# A nanobody against a Jiangella cupin domain protein

The surface this nanobody covered, on a cupin domain protein from Jiangella, was a patchwork: strands bearing aromatic, aliphatic and basic side chains, proline-rich loops, and a short acidic helix.

Target sequence: MRIQRRGEQAITAPQVHDGPGELTIDRYFPGVSRLPVSVHVWEFPPGAGEGPHTHDEDDSLAELYLVVRGSVRVTSGDETAELHEGDALYAAPGEEHGVLNHTDRPATLVLVWGPPAVTAPGSPTR

Starting nanobody: QVQLVESGGGLVQAEGSLRLSCLVSGDSLGLTLMGWYRQAPGKQREFVARIFGETDIKYADSVRGRFTISKDNSKKTLYLQMGSLQPEDTAVYYCRLREVYTYWGQGTQVTVSS

Predicted complex (target, then binder):
């Protein structure tokens, strides 16, 4: 059994993707976990955010953001939505996305990310 | 600040071998997504190999079977073992780390003579 306490792997991350303010990012079991994803907890002070961005195709990353405290505004191209506790954003590979804590209260998100599963090579022609 | 420093490049004969290293220094961000890219003169930078987490590995078709990517988390080092080298593998090889931010090394020259 391996236990990680809150904050043990946390870093301070200013201007994430040219976003406003400074995030706190707690990384879960970096260099230890054998899960096919990475798990973070991101703390968004009021007005802080992750700027709109895409990942290049060679990274092929997908990201799931789950709101566990507070609220955020998410963007993808021309689309905008507000997420509250229990709501989630799924960003597929290549999709532009950004996250902003537009409120005057802290927000906490769980971020799960990694390369999507690869379709088996040589799939039957059809 | 996080810095990536490649080493191990040089001149090698065709069919030879080289091992590249990429040392990550500065504040640790974890070695979650690391990779190797290369750029030959007059060409676009191209993907070579990447490792995500501890076991999720992908190679470009042109190097599969000849190159092996690995890392050592305790040494904060990414490796590329290159075997059966051909003149077409001649390029500057770059290390890349992606976590919250994306970082690139300065590159190391690999030259394969016929």

All structures and effects on binding described here were computed, and none has been tested experimentally. Numbering runs sequentially along each chain, not by an antibody scheme. Each mutant was made from, and compared with, the best design so far, which we'll call the baseline.

## The binding loops and the target's strands

We began in CDR1 with S28D+T32V, which left predicted affinity essentially unchanged. Binder position 28 lost its backbone hydrogen bond to target R27, and the valine only grazed target W113. New contacts, including binder L31 against target S38, may have compensated. The baseline stayed.

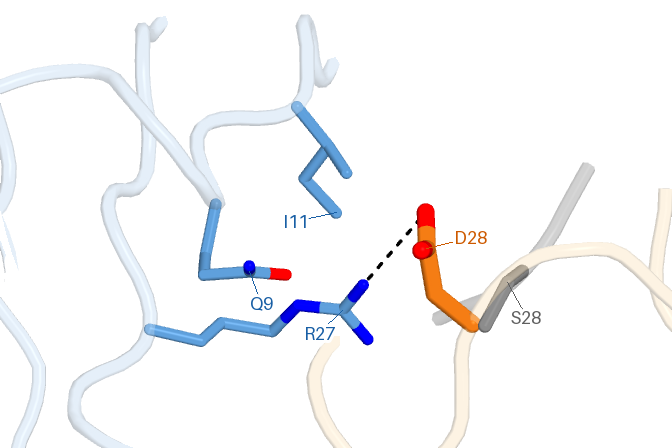
S28D near target Q9, I11 and R27, with the old side chain gray, the new one orange and target residues blue. In every panel, a dashed line is a polar contact in that particular model; the description keeps to bonds found in a majority of the models.

E54Y+E99Q also made little difference to predicted binding and was not kept. The CDR2 tyrosine lay against target R34 and the CDR3 glutamine hydrogen-bonded to target R27, where the glutamates had hardly made contact, but binder S28, T32 and N73 lost interactions.

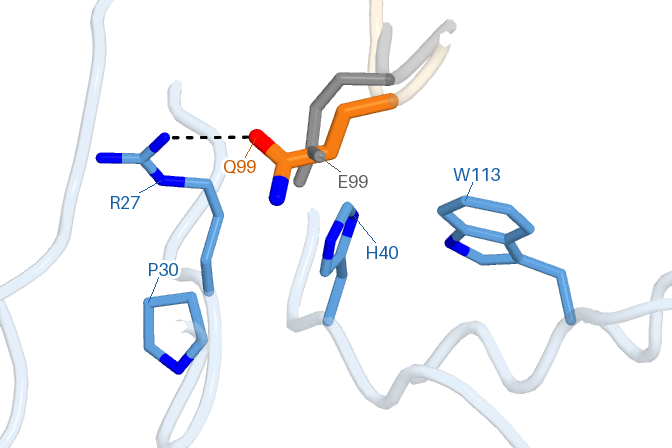
E99Q beside target R27, H40 and W113.

G30N+F52R+Y101F was predicted to diminish binding drastically. Binder F52 had nestled among target V37, W113, G114 and P115, a nonpolar patch probably ill-suited to arginine. The mutant could not be placed reliably, however, so no single replacement could be blamed.

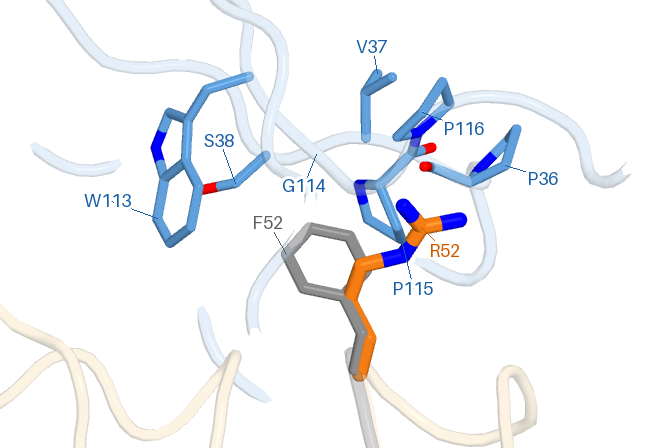
F52R, laid onto the earlier pose, with target V37, W113, G114 and P115.

With L29E+R50F+E99M, predicted affinity decreased. Binder E29 formed a salt bridge to target R27 in place of a backbone hydrogen bond, while the phenylalanine merely brushed the target and the methionine found no lasting partner. The contacts did not clearly explain the decline.

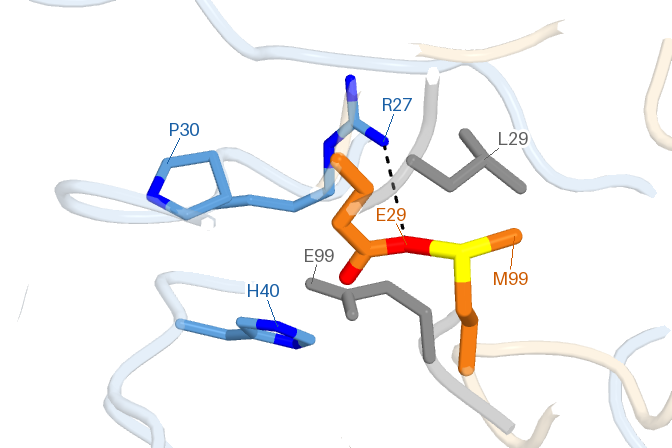
L29E and E99M near target R27, P30 and H40, with the old binder laid onto the new pose.

## Around the proline loop and the acidic helix

T32V+D56N was predicted to stabilize the complex and became the baseline. In CDR2, the asparagine still rested on target P115 and added a hydrogen bond to the backbone of target P116. An amide can donate to a backbone carbonyl, which a charged aspartate cannot. That made D56N the likelier contributor, since the valine loosened contact with target W113, though neither was tested alone.

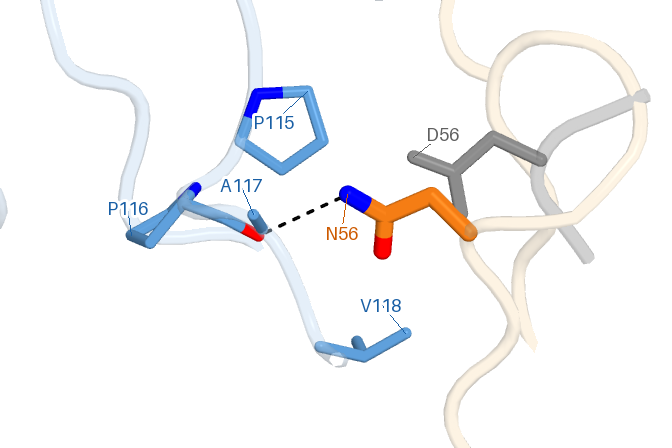
D56N beside target P115, P116 and A117.

L29I+R98L was a better predicted binder, and both replacements were carried forward. The isoleucine had no stable contact, and the CDR3 leucine gave up arginine's hydrogen bond to target H55, while binder K58 settled against target D58. Perhaps arginine had been costly to strip of water there; the contacts alone did not account for the gain.

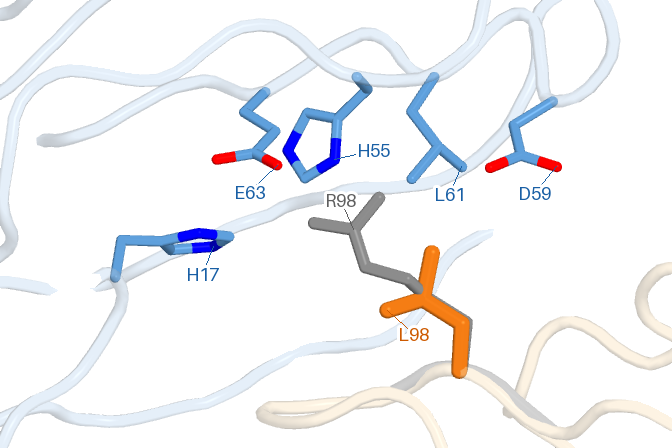
R98L among target H55, D59 and L61.

## CDR2 and CDR3 across the site

E99D+Y101E was predicted to destabilize the complex. The shorter aspartate preserved a salt bridge to target R27 and a hydrogen bond to H40, but lost packing against H40 and W113. Binder Y101 had covered target A13 and V16 and bonded to the P14 backbone; glutamate did neither.

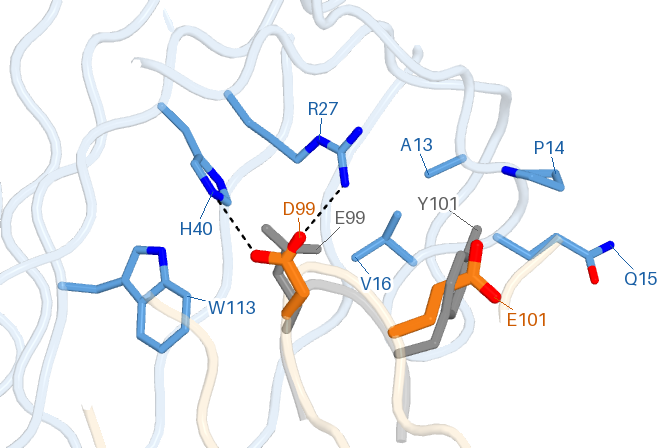
E99D and Y101E with target A13, P14, V16, R27 and H40.

Predicted affinity decreased sharply with G30A+F52E+L98V. The glutamate hydrogen-bonded to target S60 but retained only P115 from the phenylalanine's patch, and the nanobody shifted. The alanine met target P30, and the valine skimmed W113. A charge on the nonpolar patch was again a plausible cause.

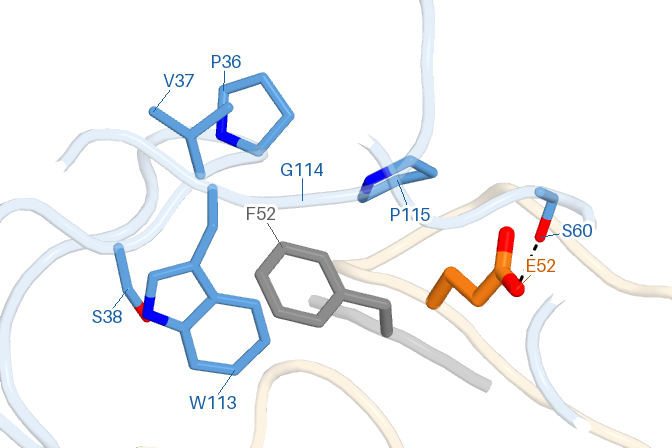
F52E with target V37, S60, W113 and P115.

N56L+K58H+Y101V was a far poorer predicted binder. Leucine lay against target P36 and P115 but could not reproduce asparagine's hydrogen bonds, which in this baseline reached the backbones of both P115 and P116. Histidine lost the salt bridge to target D58, and valine lacked the tyrosine's reach.

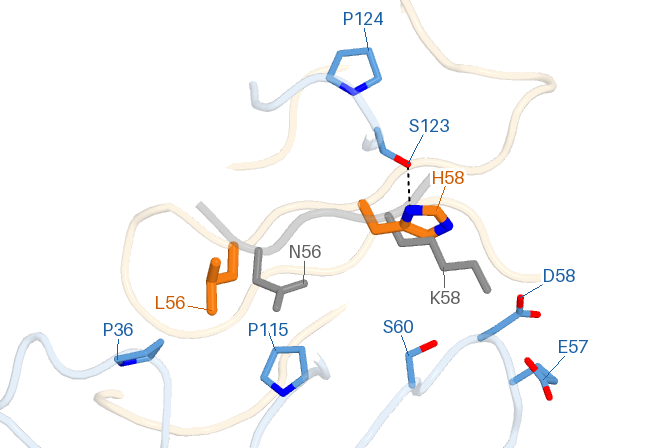
N56L and K58H near target P36, D58 and P115.

N56M+R96H+E99Q was predicted to destabilize the complex severely. Methionine likewise traded hydrogen bonds for nonpolar contact. In CDR3, histidine lost arginine's salt bridge to target D59, and glutamine reduced the one with target R27 to a hydrogen bond, suggesting that paired charges mattered.

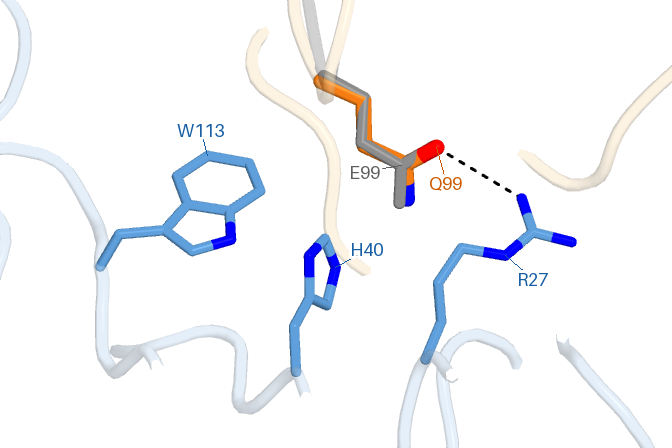
E99Q facing target R27, H40 and W113.

## CDR1 and its neighbors over the strands

L33F+V100L was predicted to diminish binding. The CDR1 phenylalanine reached beyond target D59 to L61, W113 and P115, while the CDR3 leucine exchanged target V16 for W42. Yet binder R50, F52 and N56 all lost contacts, as though the added bulk had crowded CDR2.

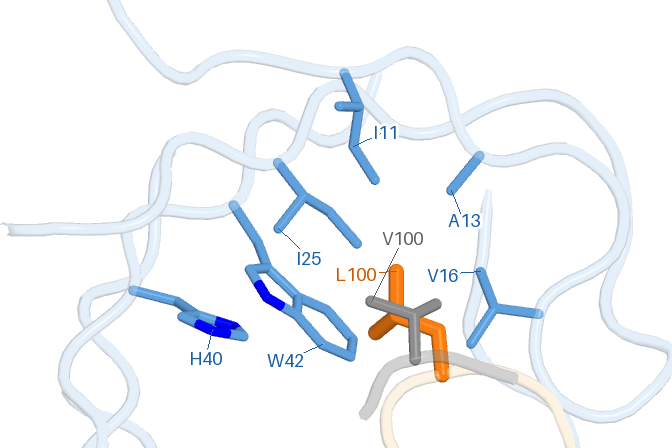
V100L among target V16, I25 and W42.

For L31F+R96H+E99L, predicted affinity decreased steeply. Phenylalanine lost the leucine's contact with target S38, the CDR3 salt bridges to target D59 and R27 disappeared, and the nanobody moved. Leucine could lean on target R27 but could not answer its charge.

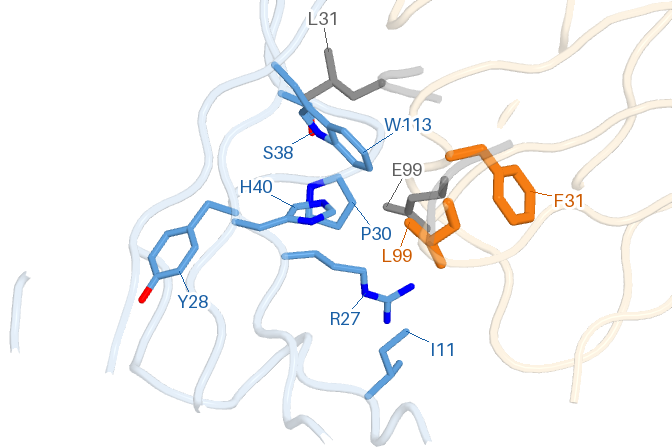
E99L and L31F with target R27, S38, H40 and W113.

V32D+N56S+V100A made a much poorer predicted binder. Aspartate gained a hydrogen bond to target S38, but put a charge beside W113. Serine seemed too short to bond to the proline loop, and alanine too small to fill the space against target V16 and I25.

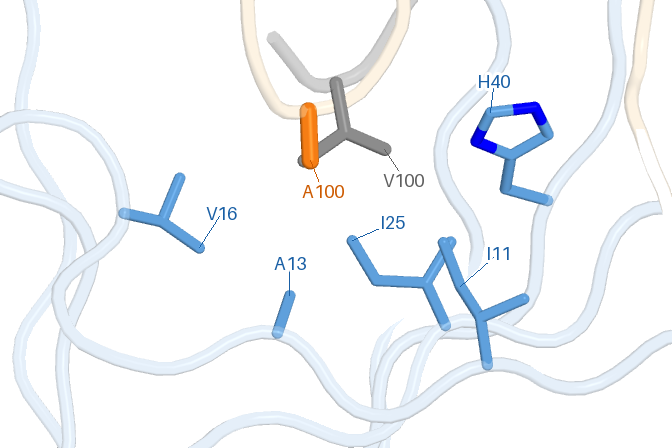
V100A near target A13, V16 and I25.

L33G+Y101N was predicted to diminish binding greatly. Glycine left no side chain against target D59, and asparagine bonded to the backbone of target H17 instead of covering A13 and V16. The pose changed, plausibly because both loops had lost nonpolar support.

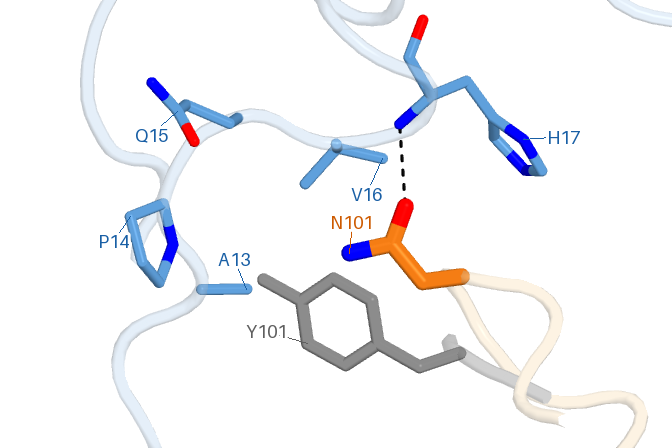
Y101N alongside target A13, P14, V16 and H17.

## From the strands to the acidic edge

L31G+R50K+Y101R brought a large decrease in predicted affinity. All three new residues made hydrogen bonds: glycine to target S38, lysine to the D58 and D59 backbones, and arginine to the P14 backbone. These apparently could not offset losing the tyrosine's packing and binder N56's bonds to the proline loop.

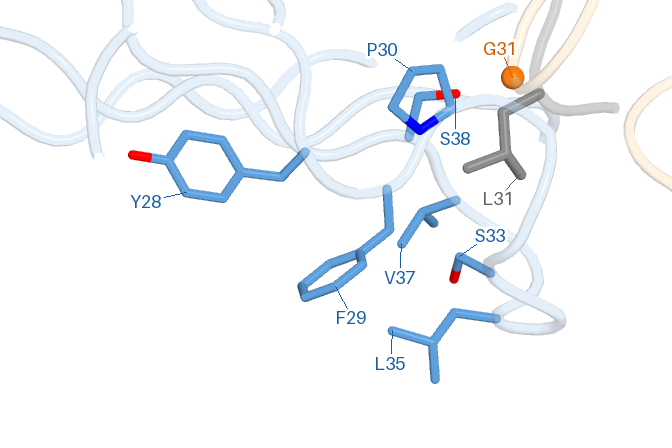
L31G near target P30, S33 and S38.

R50Y+F52D was predicted to destabilize the complex strongly. In the baseline, binder R50 linked the target's D58 backbone with P115, and binder F52 covered the nonpolar patch. No trustworthy pose emerged, but the result fit the pattern of the other charged replacements at position 52.

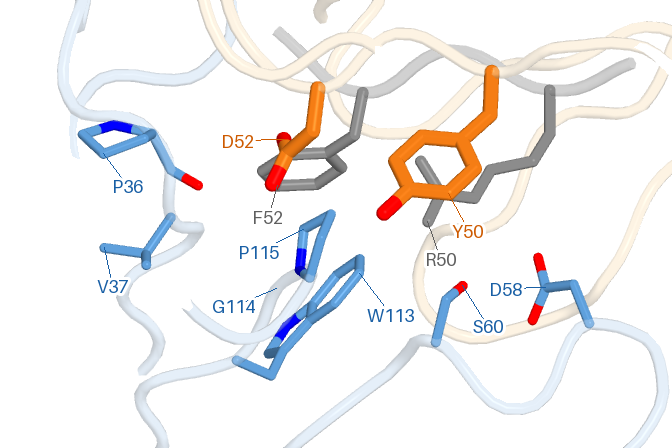
F52D and R50Y with target V37, D58, W113 and P115.

L31I+L33Y+Y101A was a far poorer predicted binder. The new tyrosine lay on target L61 and W113, but neither isoleucine nor alanine held a contact, and the nanobody shifted. Removing the ring at binder position 101 probably contributed.

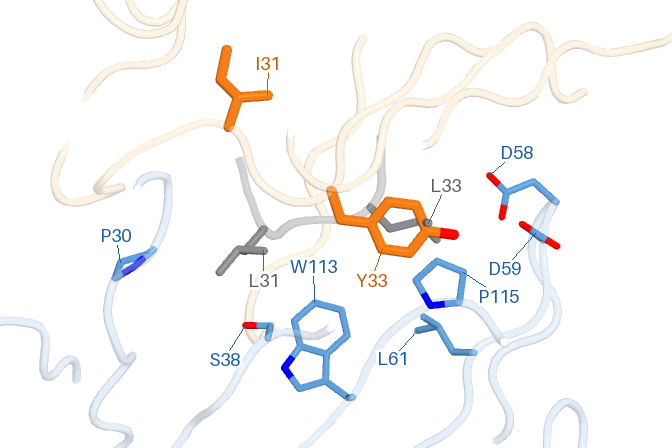
L33Y and L31I with target S38, D59, L61 and W113.

With L33Y+R96K, predicted affinity decreased. Lysine preserved the salt bridge to target D59, and tyrosine added a hydrogen bond to it. Binder D27, L31 and R50 lost interactions, however, so a ring at position 33 may again have unsettled its neighbors.

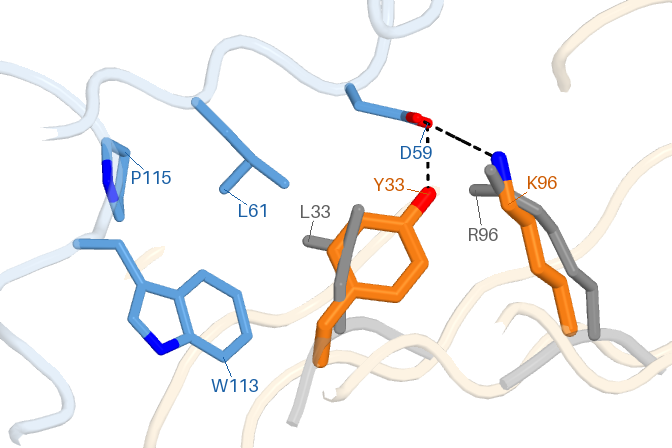
L33Y and R96K beside target D59, L61 and W113.

D27Q+L31S+L98Y was predicted to boost binding and became the baseline. Glutamine surrendered a salt bridge to target R27, but serine fitted against target P30 and bonded through its backbone to S38. Where binder L98 had made only glancing contact, tyrosine pressed against target H55 and L61 and hydrogen-bonded to H17. A ring with a polar tip appeared to suit that mixed surface, although its contribution was not isolated.

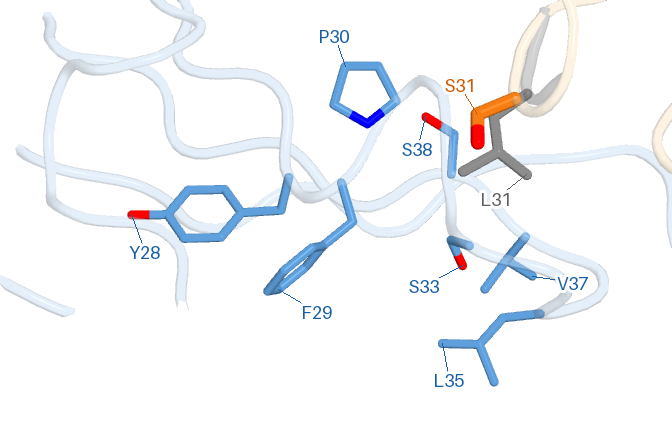
L31S beside target P30, S33 and S38.

## What this surface asked of a binder

That mutant was the best overall. Carrying D27Q+L29I+L31S+T32V+D56N+R98Y relative to the start, it was a far better predicted binder, with a confidently modeled interface.

Final nanobody: QVQLVESGGGLVQAEGSLRLSCLVSGQSIGSVLMGWYRQAPGKQREFVARIFGETNIKYADSVRGRFTISKDNSKKTLYLQMGSLQPEDTAVYYCRLYEVYTYWGQGTQVTVSS

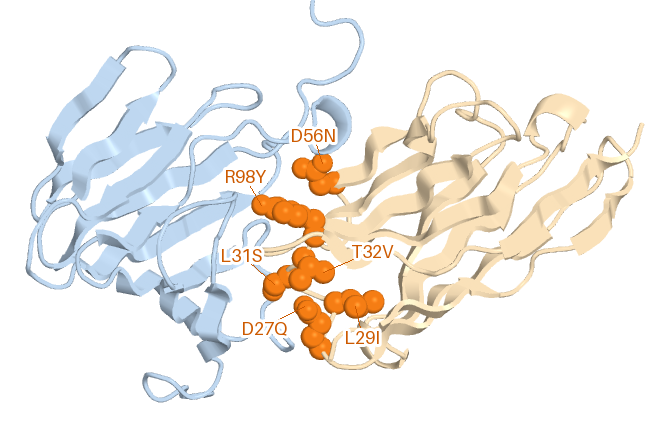
The final complex, with the target pale blue, the binder pale orange and side chains that differ from the start as orange spheres.

Because replacements always came in groups, the lessons are inferences. In CDR2, the predictions favored aromatic F52 on the target's W113 and P115 patch, an amide at 56 for the proline loop's backbone, and basic R50 and K58 facing the acidic helix. In CDR3, they favored R96 and E99 paired with target D59 and R27, tyrosine at 98 by the target's histidines, and V100 and Y101 over target A13, V16 and I25. In CDR1, they favored a small serine at 31 and a medium-sized leucine at 33.

The predictions went against mutants that put a charge at binder position 52, removed the amide at 56, replaced Y101, broke the CDR3 salt bridges, or resized positions 33 and 100. Extra contacts at one position were often not enough when the rest of the interface lost its fit.